The target was diphthamide biosynthesis protein 3, a small eukaryotic protein that helps modify a histidine in elongation factor 2.

Target sequence: MGAYYDEIEIEDMVWDAEKRVYHYPCPCGDRFEISRQQLANYEDIATCPSCSLIIRVIYDPVSRHFVR

Its binding site consisted mostly of loops: an N-terminal stretch carrying A3, Y4, Y5 and D6, and cysteine-bearing loops at P27 and C28 and from C48 to L53. Strand residues such as I45 and I54 completed the surface. The starting design was a helical minibinder of 81 residues.

Starting sequence: SPEPEALIRANAERLSDLDLDDTIRKLERIIRRMRAAPDAGSPRARRRLRAVQIALGIDEEVLEEMLRRTGLTRADLAAQR

Computed backbone of the complex, before any changes:
Amino acid sequence: MGAYYDEIEIEDMVWDAEKRVYHYPCPCGDRFEISRQQLANYEDIATCPSCSLIIRVIYDPVSRHFVR
Amino acid sequence: SPEPEALIRANAERLSDLDLDDTIRKLERIIRRMRAAPDAGSPRARRRLRAVQIALGIDEEVLEEMLRRTGLTRADLAAQR
Repeated sequence: MGAYYDEIEIEDMVWDAEKRVYHYPCPCGDRFEISRQQLANYEDIATCPSCSLIIRVIYDPVSRHFVR
Repeated sequence: SPEPEALIRANAERLSDLDLDDTIRKLERIIRRMRAAPDAGSPRARRRLRAVQIALGIDEEVLEEMLRRTGLTRADLAAQR
């Protein structure tokens, strides 16, 4: 709760086909990232490549329909 | 799932070769964007600012230098009602 910059529904993230990650804007100017492999491994934290901020990603781990 | 504070620490260590100047520029950019957001001053914005302080490991020295360079005041970092 207090350590996350935000908690975001997976539906609000944008798929980046080139990097193969879901994106969400970071206030540092870069983007939070989480891969489909991470989601398939029950991970729910997206990290920013350029800073140490994190967000929690809310999704249904049972459905996993977001993994192609 | 891993503890969020442990992951923040691991990410901070991954980025630890950034010098003080880079840290201050990044913090300034973040603060300016958060202040420009439509929800600035909201309870959500205050929680976000606290998460920034935690994730970036801002101590008094970094804070004082940022305030000096940017012209921001401590009041600018406080949540507004």

Binder helix 1 ran from target A3 and Y4 past I45 and I54 to the loop around S50. Helix 2 met both cysteine-bearing loops, and helix 3 faced target Y5, D6 and L53. Nothing here was measured; every structure and outcome was a computed prediction. Each mutant was made from the best design so far, called the parent sequence, and compared with it.

## Mutant 1: R48Y

Assessed for binding to the target, the R48Y mutant was predicted to bind far less strongly than the parent sequence. Binder R48, in helix 3, had lain against target Y5 and formed a salt bridge with target D6. Arginine suits such a pair, offering a long stem to the ring and a positive tip to the acid. Tyrosine lacks that charge, and the mutant could not be placed reliably on the target.

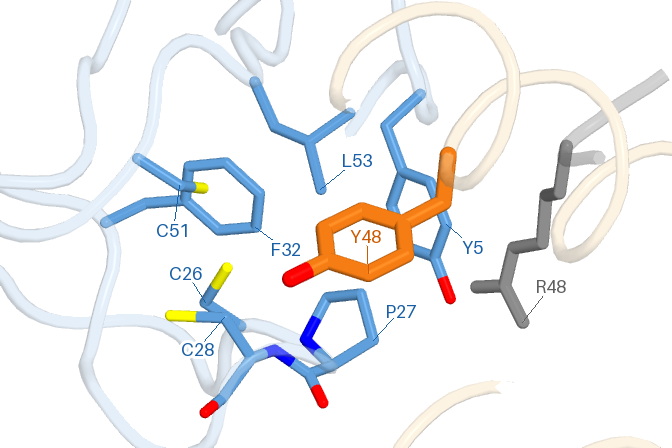
R48Y laid onto the parent's pose near target Y5, P27, C28 and L53, with the old side chain gray, the new one orange and target residues blue. Only one of the repeated predictions is pictured each time, with dashes for its possible hydrogen bonds; only those that persist from model to model count as bonds in the text.

## Mutant 2: R48H

Due to R48H, the predicted interaction was undermined. The loss was smaller than with tyrosine, but again no dependable binding position emerged. Histidine is shorter than arginine and mostly uncharged at neutral pH, so it was probably a poor partner for target D6. R48 stayed.

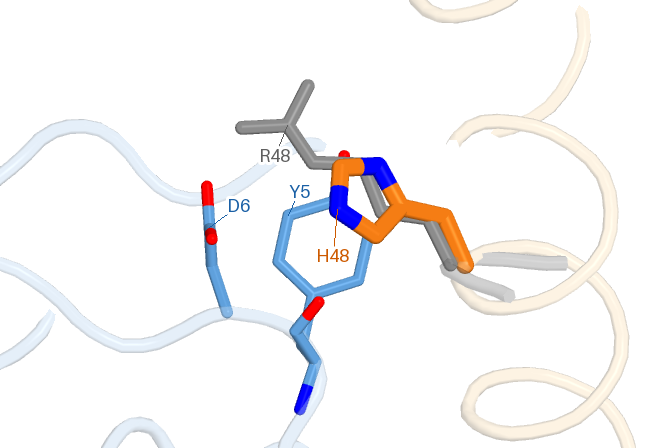
R48H beside target Y5 and D6.

## Mutant 3: L27F

All told, the L27F mutant was predicted to bind more strongly, and it became the parent sequence. Neither leucine nor phenylalanine at this helix 2 position made lasting contact with the target, so direct contacts did not explain the gain. The larger ring may have improved the binder's own packing.

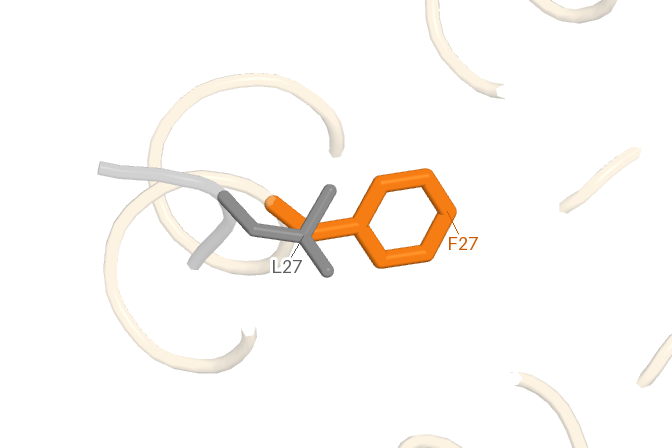
L27F, with no target residue near enough to be drawn.

## Mutant 4: V52I

The V52I mutant was modelled as binding far less strongly than the parent sequence and was dropped. Binder V52, in helix 3, had nestled against target Y5 and L53, whereas isoleucine left the binder's placement uncertain. Isoleucine is only one carbon larger, which suggested little spare room in this particular sequence background.

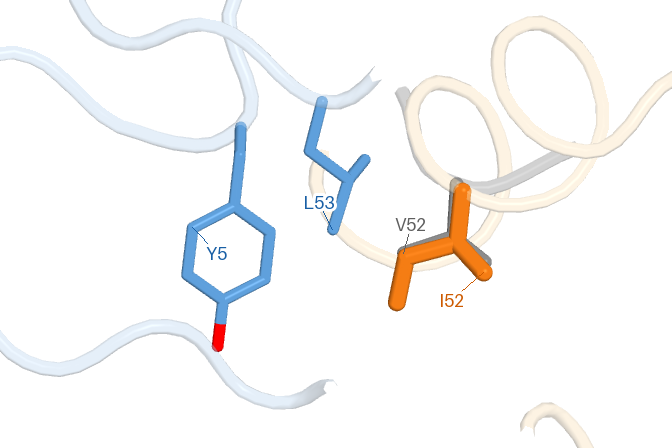
V52I beside target Y5 and L53.

## Mutant 5: R48A

R48A severely undermined the computed interaction. Alanine could supply neither the stem that met target Y5 nor the charge that paired with target D6, and no convincing complex formed. Since a small replacement also did badly, the likely problem was the loss of arginine itself, more than crowding by a ring.

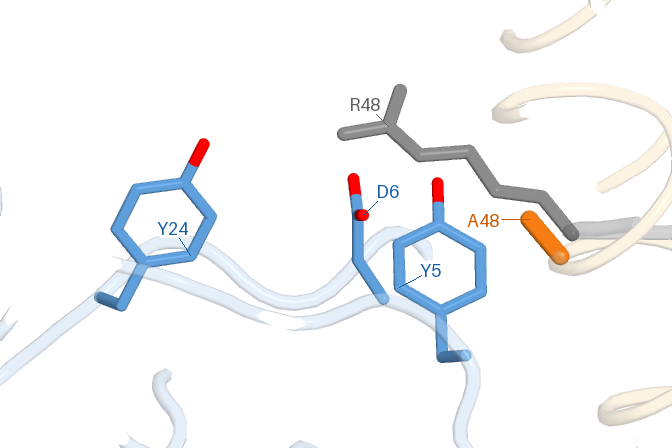
R48A laid onto the parent's pose, with target Y5, D6 and Y24.

## Mutant 6: P2Y/L7F

Overall, the P2Y/L7F mutant was expected to bind more weakly. Binder P2, in the opening loop, had grazed target I45, and L7 in helix 1 had rested against it. Neither aromatic replacement kept a consistent contact, and binder I8 lost its packing with target I54. The rings may have kept helix 1 from sitting closely, although neither mutation could be blamed alone.

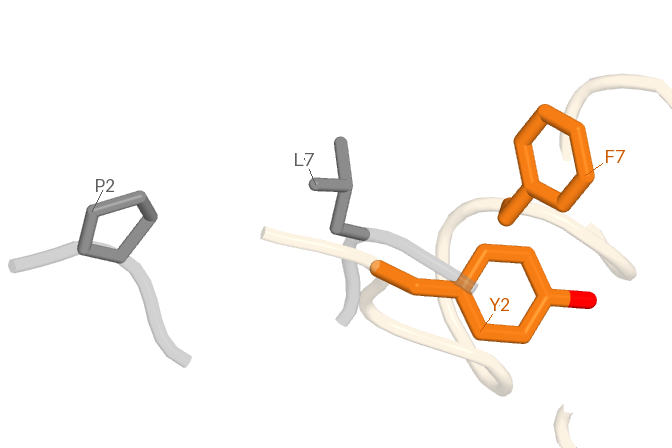
P2Y/L7F, with the old binder laid onto the new pose and no target residue near enough to be drawn.

## Mutant 7: A12E/R33Q

Binding of the A12E/R33Q mutant was predicted to be weaker than that of the parent sequence. Binder position 12, in helix 1, only brushed target S52 before and after. In helix 2, R33 had hydrogen-bonded to the backbone of target P27 and C28; the shorter glutamine still touched P27 but lost those bonds. Binder M34 also parted from target Y5. These losses offered a plausible cause, though the new negative charge could have contributed.

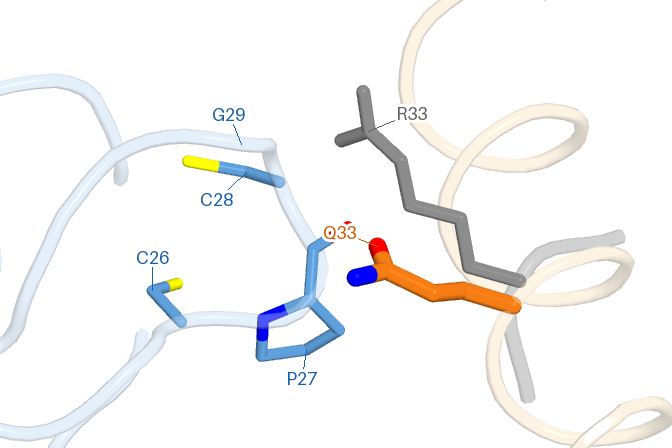
R33Q beside target C26, P27, C28 and G29.

## Mutant 8: L7Y

L7Y left the predicted strength of the interaction essentially undisturbed. Tyrosine preserved the helix 1 contact with target I45 and added a hydrogen bond to target E43. Meanwhile, packing was lost between binder I8 and target A3, and between binder K26 and target C51. Gains and losses seemed to cancel, and the parent sequence kept L7.

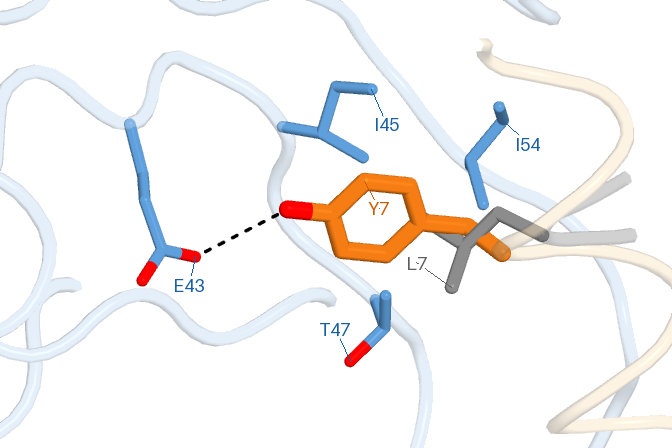
L7Y among target E43, I45, T47 and I54.

## Mutant 9: A45G/A51G

All told, the A45G/A51G mutant was computed to bind more strongly, and both helix 3 mutations were carried forward. Binder position 45 had no regular target contact in either form. Binder A51 had pressed on target Y5, whereas G51 lightly skirted target G2, A3 and Y4.

New packing joined binder K26, I30 and R48 to target S50, L53 and D6, respectively. In exchange, binder R14 and R33 lost hydrogen bonds to the target backbone at P49 and C28, and binder K26 left target C51. Removing a methyl group may have let the helix settle differently, but the two glycines were not tested separately.

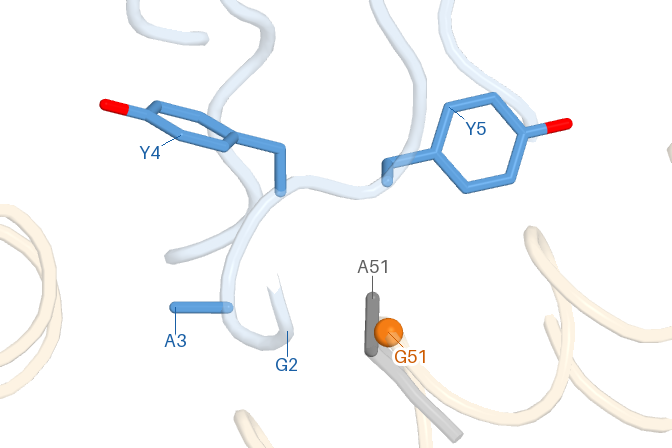
A51G beside target G2, A3, Y4 and Y5.

## Mutant 10: R29L/G51Y

When assessed, the R29L/G51Y mutant was predicted to bind far less strongly than the parent sequence, and it had no trustworthy placement. Binder R29, in helix 2, had touched target C28 and hydrogen-bonded to its backbone, a bond that a leucine side chain cannot make. Tyrosine at binder position 51 put a large ring where helix 3 passed the target's N-terminus. Either change could have been responsible.

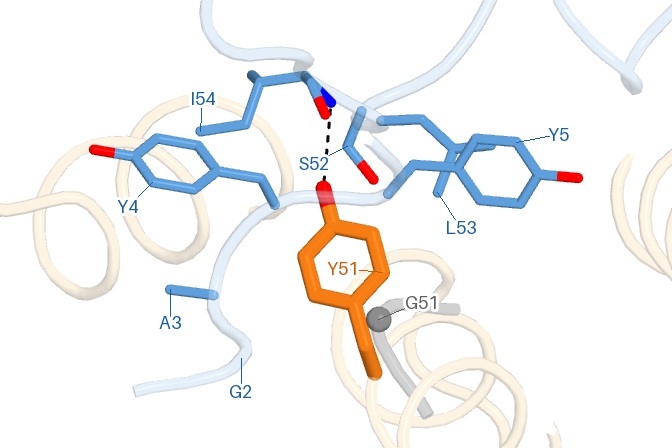
G51Y with target G2 to Y5 and S52 to I54.

## Mutant 11: F27I/I54L

Due to F27I/I54L, the modelled interaction was badly undermined. In binder helix 2, isoleucine lost the faint contact that F27 had with target S52, while position 54 in helix 3 stayed against target A3. Binder R14 even gained hydrogen bonds to the backbone of target C48 and P49. The contacts did not account for so large a drop; poorer packing within the binder was one possibility.

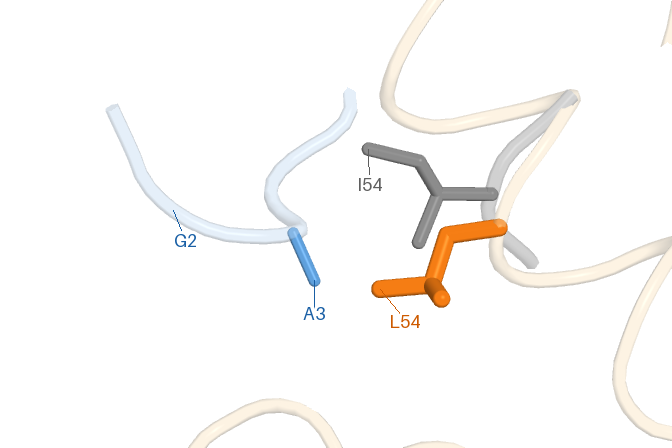
Binder mutation I54L beside target G2 and A3.

## Mutant 12: K26N

On balance, the K26N mutant was predicted to bind more weakly. Binder K26 had stretched from helix 2 to lie against target S50 and hydrogen-bond to its backbone. Asparagine made no persistent contact. It can also donate hydrogen bonds, so its shorter reach was a likely limitation.

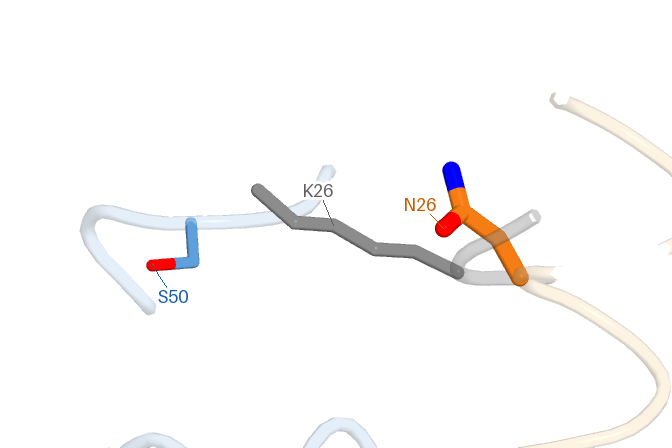
K26N beside target S50.

## Mutant 13: R48F

The R48F mutant was expected to bind far less strongly than the parent sequence. In that parent, binder R48 lay against target Y5 and D6, formed the salt bridge with D6 and hydrogen-bonded to target Y24. Phenylalanine could make neither polar interaction, and the complex became ill defined. An aromatic neighbour for target Y5 was apparently no substitute for arginine.

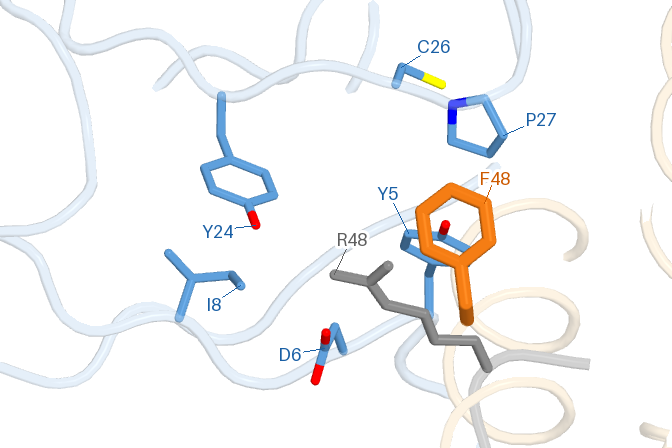
R48F laid onto the parent's pose, with target Y5, D6, Y24 and P27.

## Mutant 14: P4D

With P4D, the predicted interaction was undermined. Binder P4, early in helix 1, had leaned on target Y4, and aspartate did not maintain that contact. The binder shifted, separating its L7 from target I45 and its I8 from target A3 and I54. Proline rings often stack well on aromatic rings, and this one may have helped hold the helix in place.

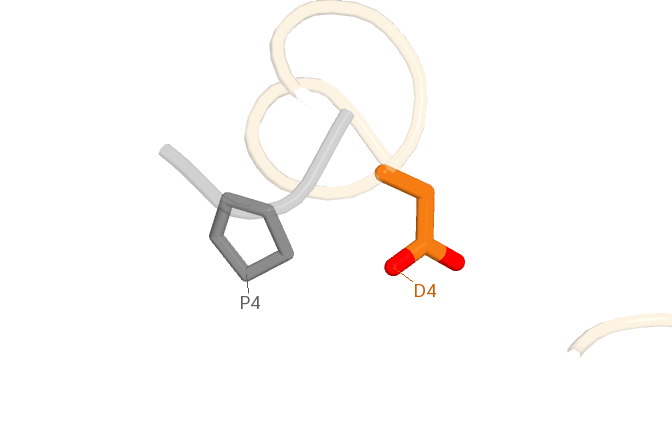
P4D, with the old binder laid onto the new pose and no target residue near enough to be drawn.

## Mutant 15: N11Y

All told, the N11Y mutant was computed to bind far more weakly. Both asparagine and tyrosine at this helix 1 position lay against target S52, so the contacts left the result unexplained. A small polar side chain may simply have fitted beside that loop better than a bulky ring.

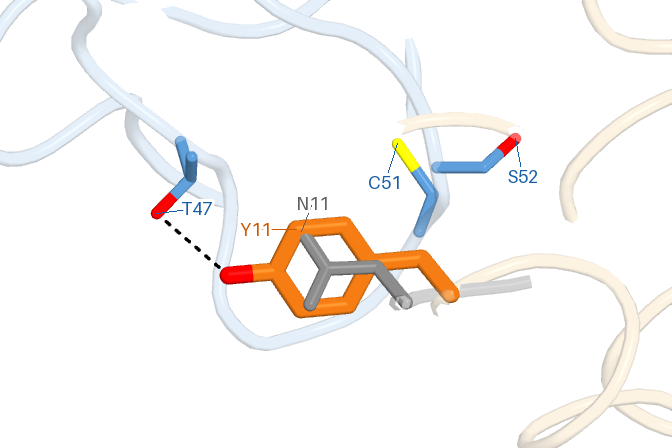
N11Y beside target T47, C51 and S52.

## Mutant 16: T23V

The T23V mutant was predicted to bind more strongly than the parent sequence and replaced it. Neither residue at this helix 2 position held a stable target contact, and binder K26 lost its hydrogen bond to the backbone of target S50. The contacts thus gave no reason for the gain. Exchanging a hydroxyl for a methyl keeps the shape and removes polarity, which may have suited the binder's interior.

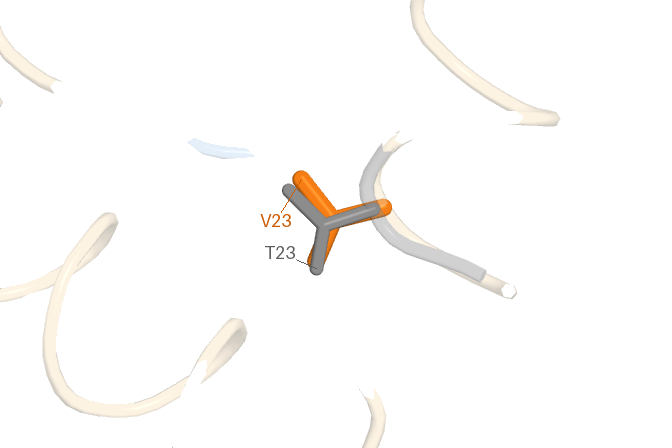
T23V, with no target residue near enough to be drawn.

## Mutant 17: V52I/M66R

Due to V52I/M66R, the predicted interaction was reinforced, and both helix 3 mutations entered the parent sequence. Binder I52 kept the contact with target L53 but not Y5, while position 66 had no sustained target contact before or after. Binder I8 and N11 gained packing with target S52 and T47, respectively, and binder R14 hydrogen-bonded to the backbone of target C48. Binder L15 and K26 withdrew from target S50, and binder R29 lost its bond to the backbone of target C28.

V52I alone had been very damaging in an earlier parent. The intervening mutations, perhaps the neighbouring G51, may have made room for it, or M66R may have supplied the benefit. No mutant separated these explanations.

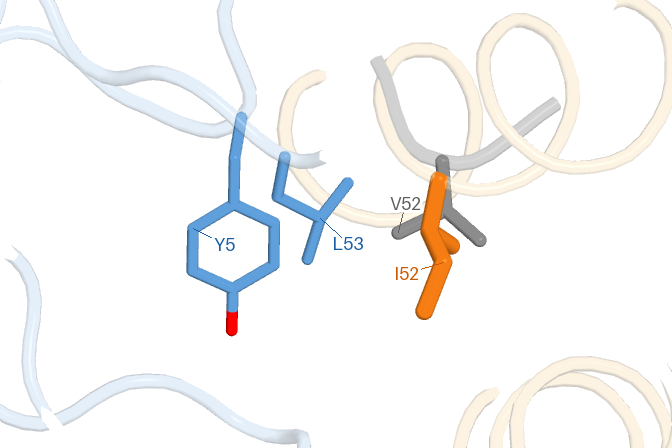
V52I with target Y5 and L53.

## Mutant 18: L15V/R48Q

Overall, the L15V/R48Q mutant was predicted to bind far more weakly and was discarded. Binder L15, in the loop after helix 1, had covered target C51, and binder R48 had still engaged target Y5 and D6. The mutant found no credible position on the target. Losing the charge at position 48 fitted the earlier results there, though the shorter valine may have added to the harm.

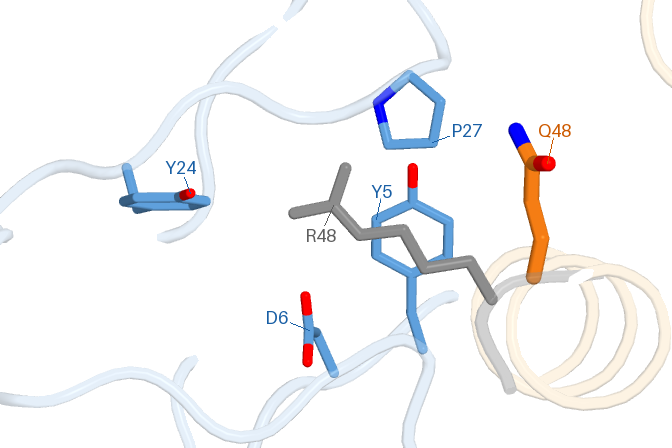
R48Q laid onto the parent's pose, with target Y5, D6, Y24 and P27.

## What the predictions favored

The best design was mutant 17, which carried T23V/L27F/A45G/A51G/V52I/M66R. It had a confidently modelled interface and was predicted to bind far more strongly than the starting design.

Final sequence: SPEPEALIRANAERLSDLDLDDVIRKFERIIRRMRAAPDAGSPRGRRRLRGIQIALGIDEEVLEERLRRTGLTRADLAAQR

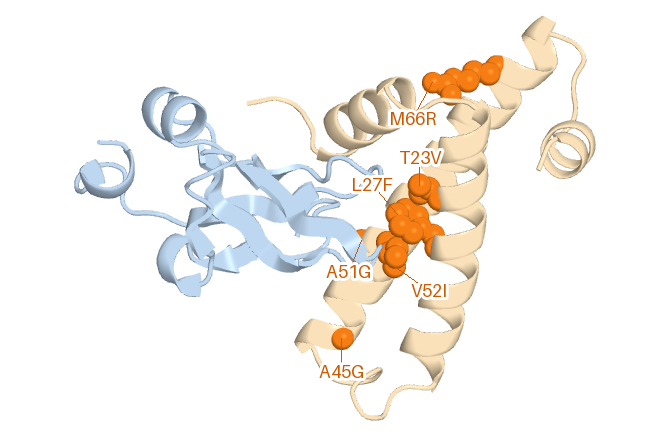
The whole final complex, with the target pale blue, the binder pale orange and side chains that differ from the start as orange spheres.

The predictions most clearly favored arginine at binder position 48, lying along target Y5 and pairing with target D6. Every mutant that replaced it fared worse. In the final complex, binder R44 and R47 also formed salt bridges with that aspartate.

At the cysteine-bearing loops, the predictions favored long hydrogen-bond donors able to reach the target backbone. Binder R14 and K26 filled this role, although only K26 was tested. Nonpolar packing accompanied them: binder L15, V23 and F27 ended up against target C51, binder I30 against target P27, and binder F27 and I52 against target L53. Positions 23 and 27 thus joined the interface despite showing no steady contact when first mutated.

Along binder helix 1, the favored arrangement was proline at position 4 against target Y4, leucine or tyrosine at 7 against target I45, and a compact asparagine at 11 beside target S52. In helix 3, glycines at 45 and 51 were favored as a pair, and isoleucine at 52 only in the later background alongside M66R.

The predictions argued against replacing binder R48, shortening K26 to asparagine, or placing aspartate at position 4 or tyrosine at 11. Paired mutations also cautioned, less conclusively, against a bulky residue at binder position 51 and against giving up the ring of F27.